Q: The target is pyrroloquinoline quinone biosynthesis protein PqqD, from unclassified Theionarchaea: MKAKLRKGVRIRPEAFGGVVQIKDGGAFQVDPIGFDIISQIKEGIEIDHIIKNMKEKYEDSPKVEEDIHKFTQKLVEEGVIEIEKE

The starting binder is a nanobody, numbered sequentially along its chain: QVKLEESGGGLVQAGGSLRLSCAASGSTSSIDAMGWFRQAPGKEREFVADIDLDDGDTYYADSVKGRFTIYRDNYKNTVYLQMNSLKPEDTAVYYCNANLGSFGMSYWGQGTQVTVSS

The predicted pose of the binder on its target:
Amino acid sequence: MKAKLRKGVRIRPEAFGGVVQIKDGGAFQVDPIGFDIISQIKEGIEIDHIIKNMKEKYEDSPKVEEDIHKFTQKLVEEGVIEIEKE
Amino acid sequence: QVKLEESGGGLVQAGGSLRLSCAASGSTSSIDAMGWFRQAPGKEREFVADIDLDDGDTYYADSVKGRFTIYRDNYKNTVYLQMNSLKPEDTAVYYCNANLGSFGMSYWGQGTQVTVSS
């Protein structure tokens, strides 16, 4: 499953993590882990591969996979990313 | 997207009361919890109170327990902070926060000033 940033979304790294600006909308904050995930999506890395990368980088647990799925769902709902279908 | 509008701040004498309001609009179904943080001059922003929007559970910083009450209006996506027995050390800018879940994903309000004079 692959996602991409929606048109007009801008991301900016910050010491606390990052800021995500939504086209014609507000901005929200994420922590460094959240910013890492969004950056990988921007680079075109598939969600399954992102999960594998994050498990290797931080913690190899089912919780990491579950949290990333919840996070990507929220990013879709907030208009940050869109899911590409087969 | 979520937009937060705070209101209810002001100047009050020690021992007095204020009620802060935070109205959420936009993709409010994405919000897991809403709450309040505060920041006094020269200090870091600190947690005050939080309410889980699914089960209604409330959480408070030790410094405000028994004096502050957080509650919500399910109909209006609005969260309130009733502040009683206010002390000068409660003086701060109070910020509404909407937590959307994992990885620190959150929206912040612009802040409302609370000033407690002796």

A: All structures and binding effects here are computed, not measured.

Q: The first mutant makes the changes S27D and S30Y in CDR1. Both serines hydrogen-bond to the target's Glu78, and Ser30 also bonds to its Glu77 and, through the backbone, Lys74. Is the pair worth keeping?

A: No, predicted binding declines. Tyr30 keeps the backbone bond and rests against target Glu77, but Asp27 only grazes Glu78. Losing the serine hydrogen bonds while bringing a negative charge toward the glutamates is the likely cost.

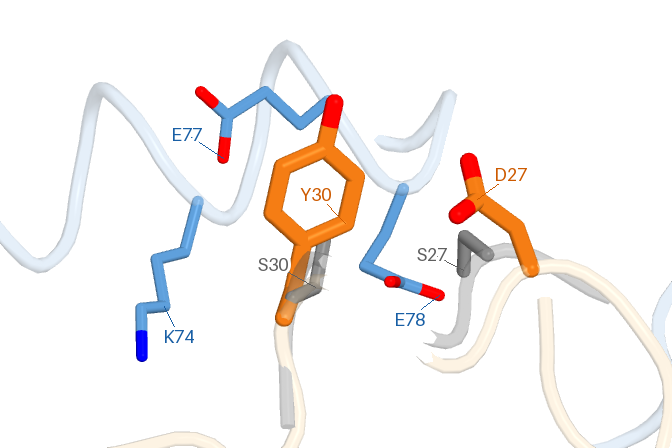
S30Y and S27D with target Lys74, Glu77 and Glu78, showing old side chains in gray, new ones in orange and target residues in blue. Throughout, dashed lines are the polar contacts of just the one model drawn; the discussion ignores those that don't recur across predictions.

Q: Binder Ser27 bonds to target Glu78, and the backbone of Gly104, in CDR3, to target Asp31. Do S27G and G104Y disrupt association?

A: Yes, severely, in the prediction, and the binder has no reliable placement. Position 104 may need glycine's small size or flexibility, though the missing serine hydroxyl could also contribute.

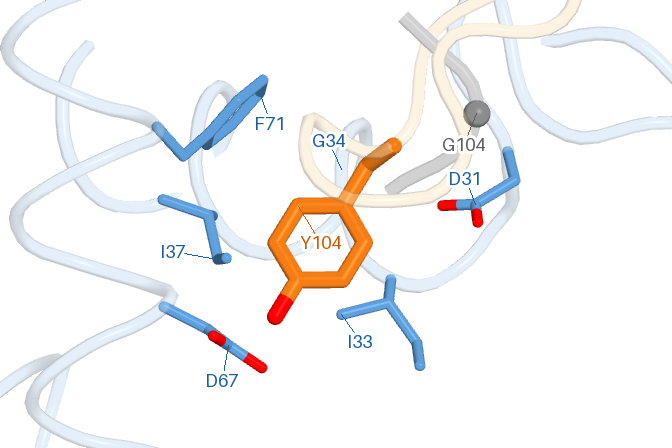
G104Y with target Asp31, Ile33, Gly34, Ile37, Asp67 and Phe71.

Q: Which way does binding move with T28V and S102P? Binder Thr28 has no lasting contact, and Ser102 just brushes target Asp67 and Phe71.

A: Upward, as computed, so this mutant becomes the incumbent, the design that changes are built on. Pro102 sits against target Asp67, Lys70 and Phe71, and binder Asp32 gains a salt bridge to Lys70. Proline probably adds packing and stiffens the loop. Val28 makes no steady contact, but its share cannot be separated.

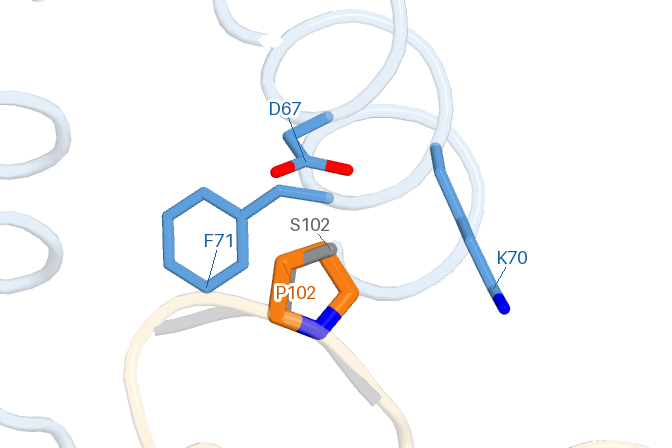
S102P with target Asp67, Lys70 and Phe71.

Q: Binder Leu100 touches target Glu78 and bonds through its backbone to Lys74. Phe103 lies among the target's helical residues Ile33, Gly34, Ile37, Asp67, Ile68 and Phe71. Is the L100V, F103L mutant worse than the incumbent?

A: Yes, it is predicted to be far worse, with no dependable bound structure. Leucine may fill the space between the helices less well than a flat ring, and valine's branching may strain the loop.

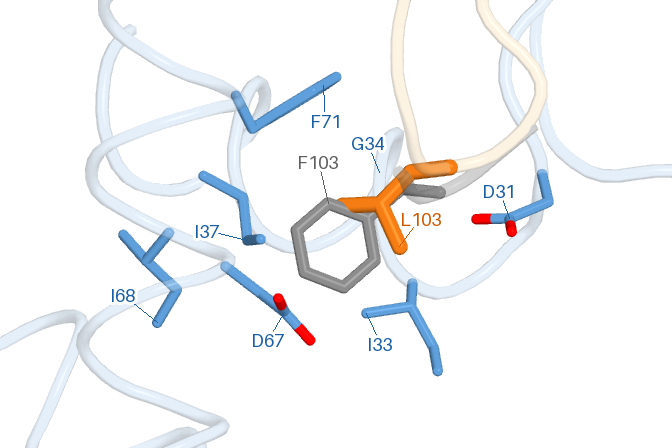
F103L with target Asp31, Ile33, Ile37, Ile68 and Phe71.

Q: Would S30L with D32E be worth keeping? Binder Ser30 bonds to target Lys74, Glu77 and Glu78, while Asp32 forms salt bridges with target Lys70 and Lys74.

A: Not especially; modelled binding barely changes, and the incumbent stays. Glu32 preserves the bridges. Leu30 keeps the backbone bond to Lys74 and lies against that lysine and the glutamates, so packing apparently offsets the lost side-chain bonds.

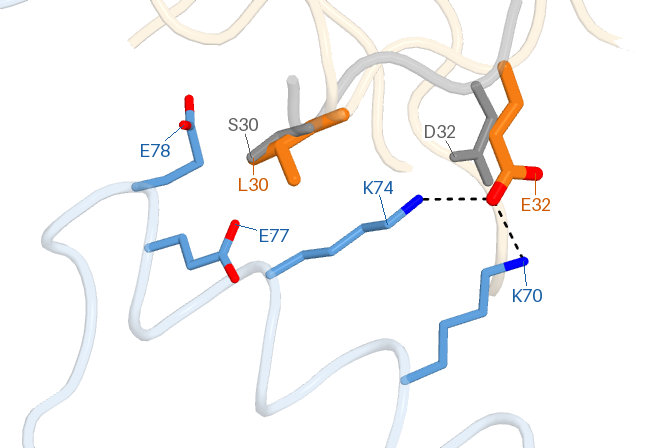
S30L and D32E with target Lys70, Lys74, Glu77 and Glu78.

Q: D32E with F103Y alters the binder's link to those lysines and its ring between the helices. Does that disrupt association?

A: No, predicted association is about the same, and neither change is adopted. Glu32 holds the salt bridges, while Tyr103 keeps the ring's packing and its backbone bond to target Asp31. Preserving the charge and the ring shape seems sufficient.

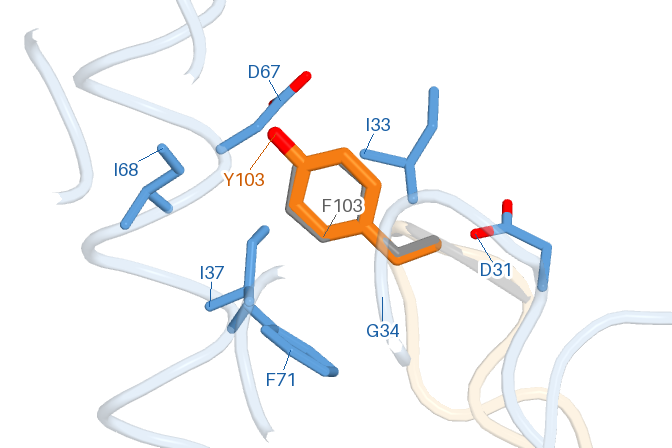
F103Y with target Asp31, Ile33, Ile37, Asp67 and Phe71.

Q: Binder Met105 nestles against target Phe28, Phe71, Lys74, Leu75 and Glu78. Tyr107 covers target Ala27 and Phe28 and hydrogen-bonds to Glu78. Where does binding go with M105D and Y107K?

A: Sharply downward in the prediction, which finds no convincing way to seat the binder. Both changes put charges on a largely hydrophobic patch, where shedding their water is probably too costly.

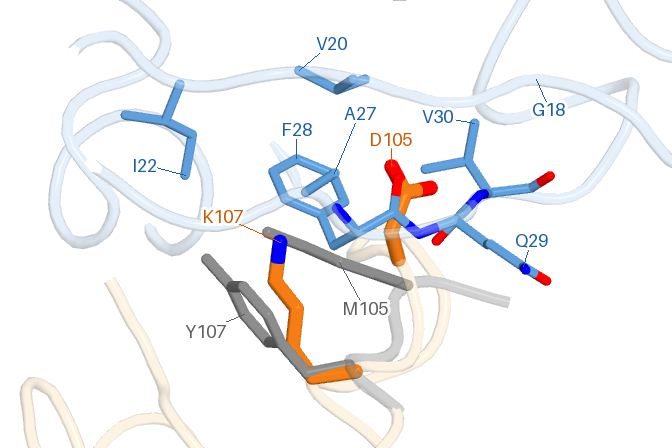
M105D and Y107K, laid onto the earlier design's pose, with target Ile22, Ala27, Phe28, Gln29 and Val30.

Q: F103W and M105W replace the binder's ring between the helices and its methionine beside target Phe28 and Leu75. Does this mutant bind worse than the incumbent?

A: Yes, much worse by computation, and its placement is uncertain. Hydrophobicity alone seems insufficient: one or both tryptophans may be too bulky.

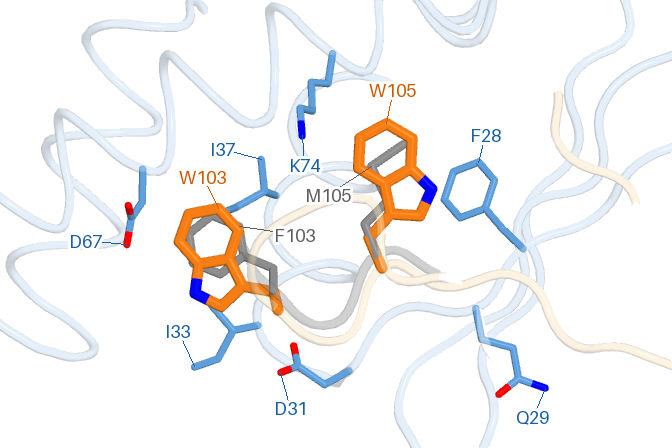
F103W and M105W with target Phe28, Asp31, Ile33, Ile37, Asp67 and Lys74.

Q: Are D32N, F103Y and Y107W worth adopting together? The old residues meet, respectively, the target's lysines, the space between its helices, and its Ala27, Phe28 and Glu78.

A: No, binding is expected to decline. Asn32 loses the salt bridges and hardly reaches target Lys74. Tyr103 keeps the ring's contacts, while Trp107 still bonds to target Glu78 and extends to Ile22 and Gly26. The lost charge is the likeliest cause, although the tryptophan cannot be excluded.

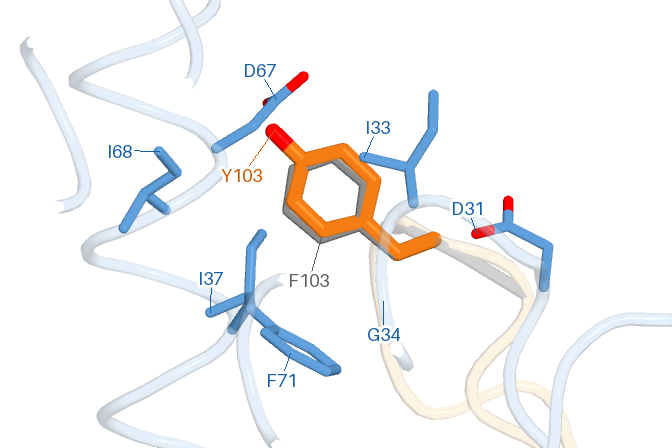
F103Y with target Ile33, Gly34, Ile37, Ile68 and Phe71.

Q: Binder Ser29 has no stable contact, Ser30 bonds to target Lys74, Glu77 and Glu78, and Asp32 pairs with the target's lysines. Do S29H, S30L and D32E disrupt association?

A: No, they are predicted to promote it, and all three enter the incumbent. His29 hydrogen-bonds to target Glu77, Leu30 lies along the same helix, and Glu32 retains the bridges. Since S30L with D32E was about neutral, histidine probably makes the difference, though it may depend on those neighbors.

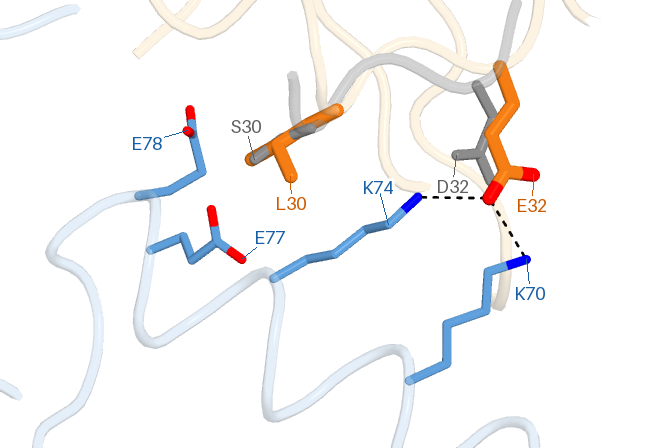
S30L and D32E with target Lys70, Lys74, Glu77 and Glu78.

Q: Neither binder Asp52, in CDR2, nor Asn99, in CDR3, steadily touches the target. Which direction does binding move with D52K and N99D?

A: Upward in the prediction, and both join the incumbent. Neither new residue makes a lasting contact, and binder Tyr107 stops packing against target Glu78 while keeping its hydrogen bond. The contacts do not explain this gain.

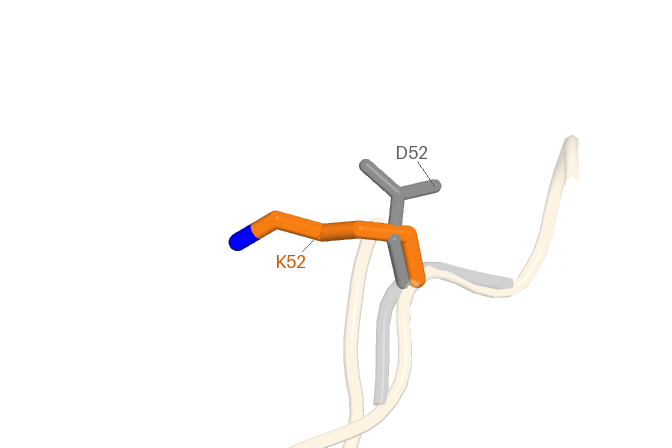
D52K, with no target residue close enough to be drawn.

Q: Binder Met105 now touches target Phe28, Phe71, Lys74 and Leu75, and Ser106 pairs backbone to backbone with target Gln29. Is the M105F, S106N mutant worse than the incumbent?

A: No, it is computed to be about equivalent, so the incumbent stands. Both positions keep their contacts, although binder Pro102 loses touch with target Phe71. Phenylalanine seems to fit the hydrophobic patch, and a backbone bond need not depend on serine.

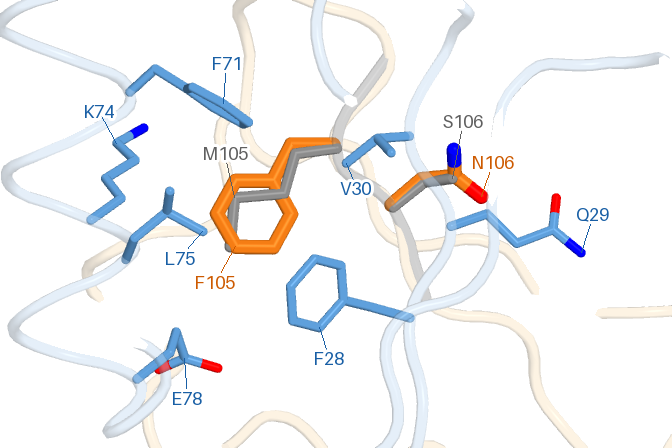
M105F and S106N with target Phe28, Gln29, Phe71, Lys74 and Leu75.

Q: Binder Ser27 bonds to target Glu78, and Leu30 rests on target Lys74, Glu77 and Glu78. Would S27M and L30D be worth keeping?

A: No, predicted binding falls steeply. Met27 only skims the glutamates, Asp30 puts a negative charge beside them, and binder His29 loses its bond to Glu77. Repulsion and lost hydrogen bonds probably act together.

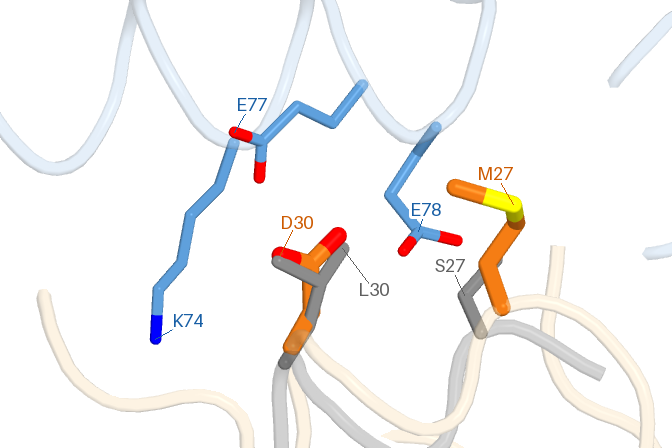
L30D and S27M with target Lys74, Glu77 and Glu78.

Q: Does combining D57I with M105F and S106N disrupt association? Binder Asp57, in CDR2, has no steady contact, while Met105 covers the hydrophobic patch and Ser106 pairs with target Gln29.

A: No, modelled association is essentially unaffected, and the incumbent remains. Ile57 finds no lasting partner, Asn106 keeps the backbone bond, and Phe105 covers the patch and reaches target Glu78. Binder Pro102 again loses target Phe71, suggesting that the larger ring redistributes packing without a net gain.

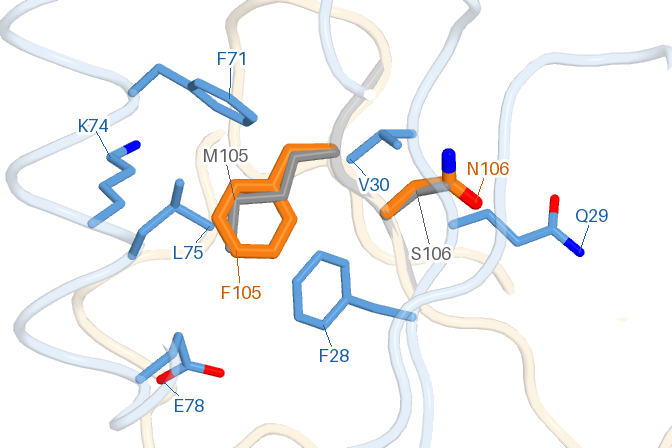
M105F and S106N with target Phe28, Gln29, Phe71, Leu75 and Glu78.

Q: Binder Ser27 and Tyr107 both bond to target Glu78, and the tyrosine also covers target Ala27 and Phe28. Which way do S27H and Y107D move binding?

A: Far downward, as predicted. His27 bonds to the backbone of target Glu77 instead, Asp107 touches only Phe28, and binder Met105 loses target Leu75. The likely costs are the bonds to Glu78 and the aromatic cover over the strand.

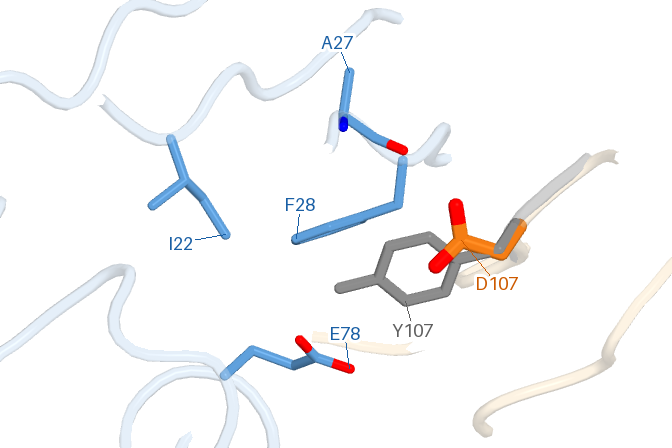
Y107D with target Ile22, Ala27, Phe28 and Glu78.

Q: S27P, F103L and G104Y replace the binder residues that bond to target Glu78, sit between its helices and bond to its Asp31. Is this mutant worse than the incumbent?

A: Yes, its computed binding is far worse, and no trustworthy complex emerges. F103L and G104Y each appeared in an earlier mutant that fared similarly, which casts suspicion on both, but neither is isolated. Proline also removes the hydroxyl at position 27.

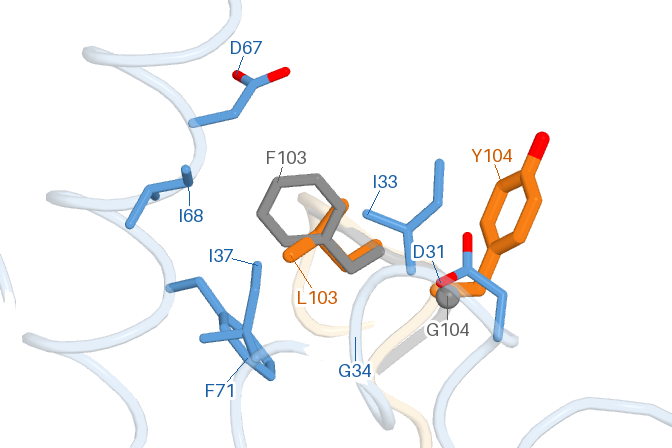
F103L and G104Y with target Asp31, Ile33, Ile37, Asp67 and Phe71.

Q: Binder Leu30 lies on target Lys74, Glu77 and Glu78, Phe103 between the helices, and Tyr107 over target Ala27 and Phe28 with a bond to Glu78. Are L30S, F103Y and Y107F worth adopting?

A: No, expected binding drops a long way. Ser30 regains its bonds to the glutamates, and Tyr103 keeps the ring's contacts. Phe107 packs more widely but cannot bond to Glu78, and binder Pro102 loses target Asp67, although binder Val2 and Leu100 gain contact with Glu78. Earlier swaps between these residues at 30 and 103 seemed neutral, so the missing Tyr107 hydroxyl is the main suspect, unless Leu30 matters more beside His29.

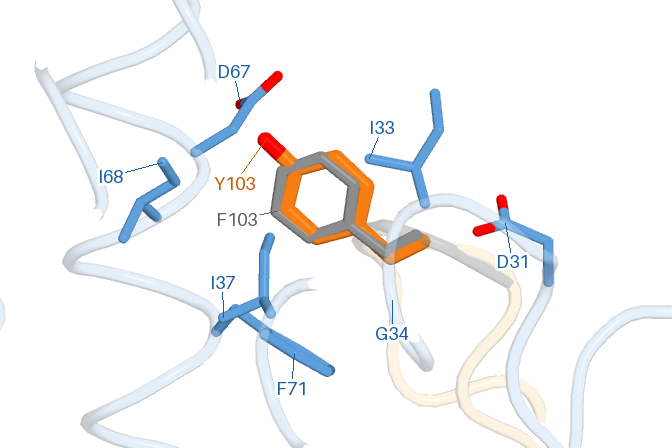
F103Y with target Asp31, Ile33, Ile37, Asp67 and Phe71.

Q: Do L30K, D99N and M105F disrupt association? Binder Leu30 meets target Lys74 and the glutamates, Asp99 has no steady contact, and Met105 covers the hydrophobic patch.

A: Yes, the predicted disruption is large. Lys30 forms a salt bridge with target Glu78 but loses the backbone bond to Lys74, and binder Ser27, His29 and Gly104 lose their hydrogen bonds. Phe105 still covers the patch, and Asn99 has no lasting contact. Lysine may displace CDR1, and reversing N99D may undo an earlier gain.

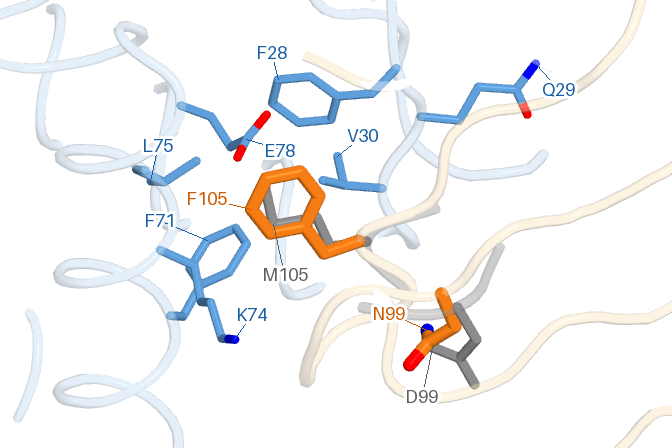
M105F and D99N with target Phe28, Phe71, Lys74, Leu75 and Glu78.

Q: Which design is best overall?

A: The incumbent carrying T28V, S29H, S30L, D32E, D52K, N99D and S102P, which has a confidently modelled interface and is predicted to bind far better than the start: QVKLEESGGGLVQAGGSLRLSCAASGSVHLIEAMGWFRQAPGKEREFVADIKLDDGDTYYADSVKGRFTIYRDNYKNTVYLQMNSLKPEDTAVYYCNADLGPFGMSYWGQGTQVTVSS

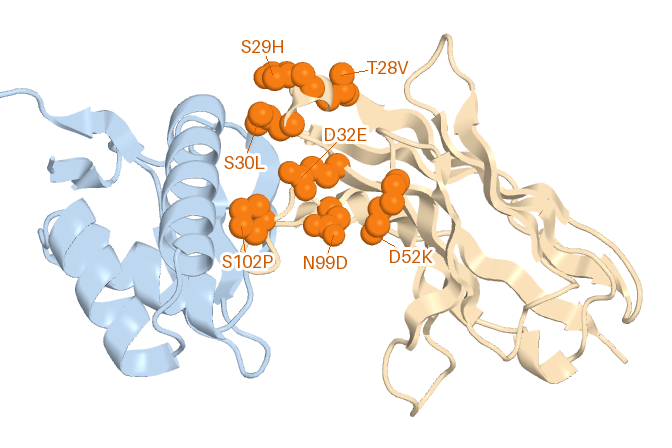
The whole final complex, with the target pale blue, the binder pale orange and side chains that differ from the start as orange spheres.

Q: What does this target want from a binder?

A: The predictions favor a closely fitting CDR3: proline at 102, phenylalanine or tyrosine at 103 between the target's helices, glycine at 104, and methionine or phenylalanine at 105 on the hydrophobic patch. Tyrosine at 107 supplies both a ring and a hydrogen bond to target Glu78, while the loop's backbone pairs with target Gln29 and Asp31.

In CDR1, they favor serine at 27 and histidine at 29 for bonding to the target's glutamates, leucine at 30, and an acid at 32 facing target Lys70 and Lys74. Binder Lys52 and Asp99 are favored as a pair, for unclear reasons.

They argue against charges at 30, 105 or 107, replacing Ser27, neutralizing 32, leucine at 103, bulk at 104, and paired tryptophans at 103 and 105. Each of these lessons comes from combined changes, so any single position's share remains an inference.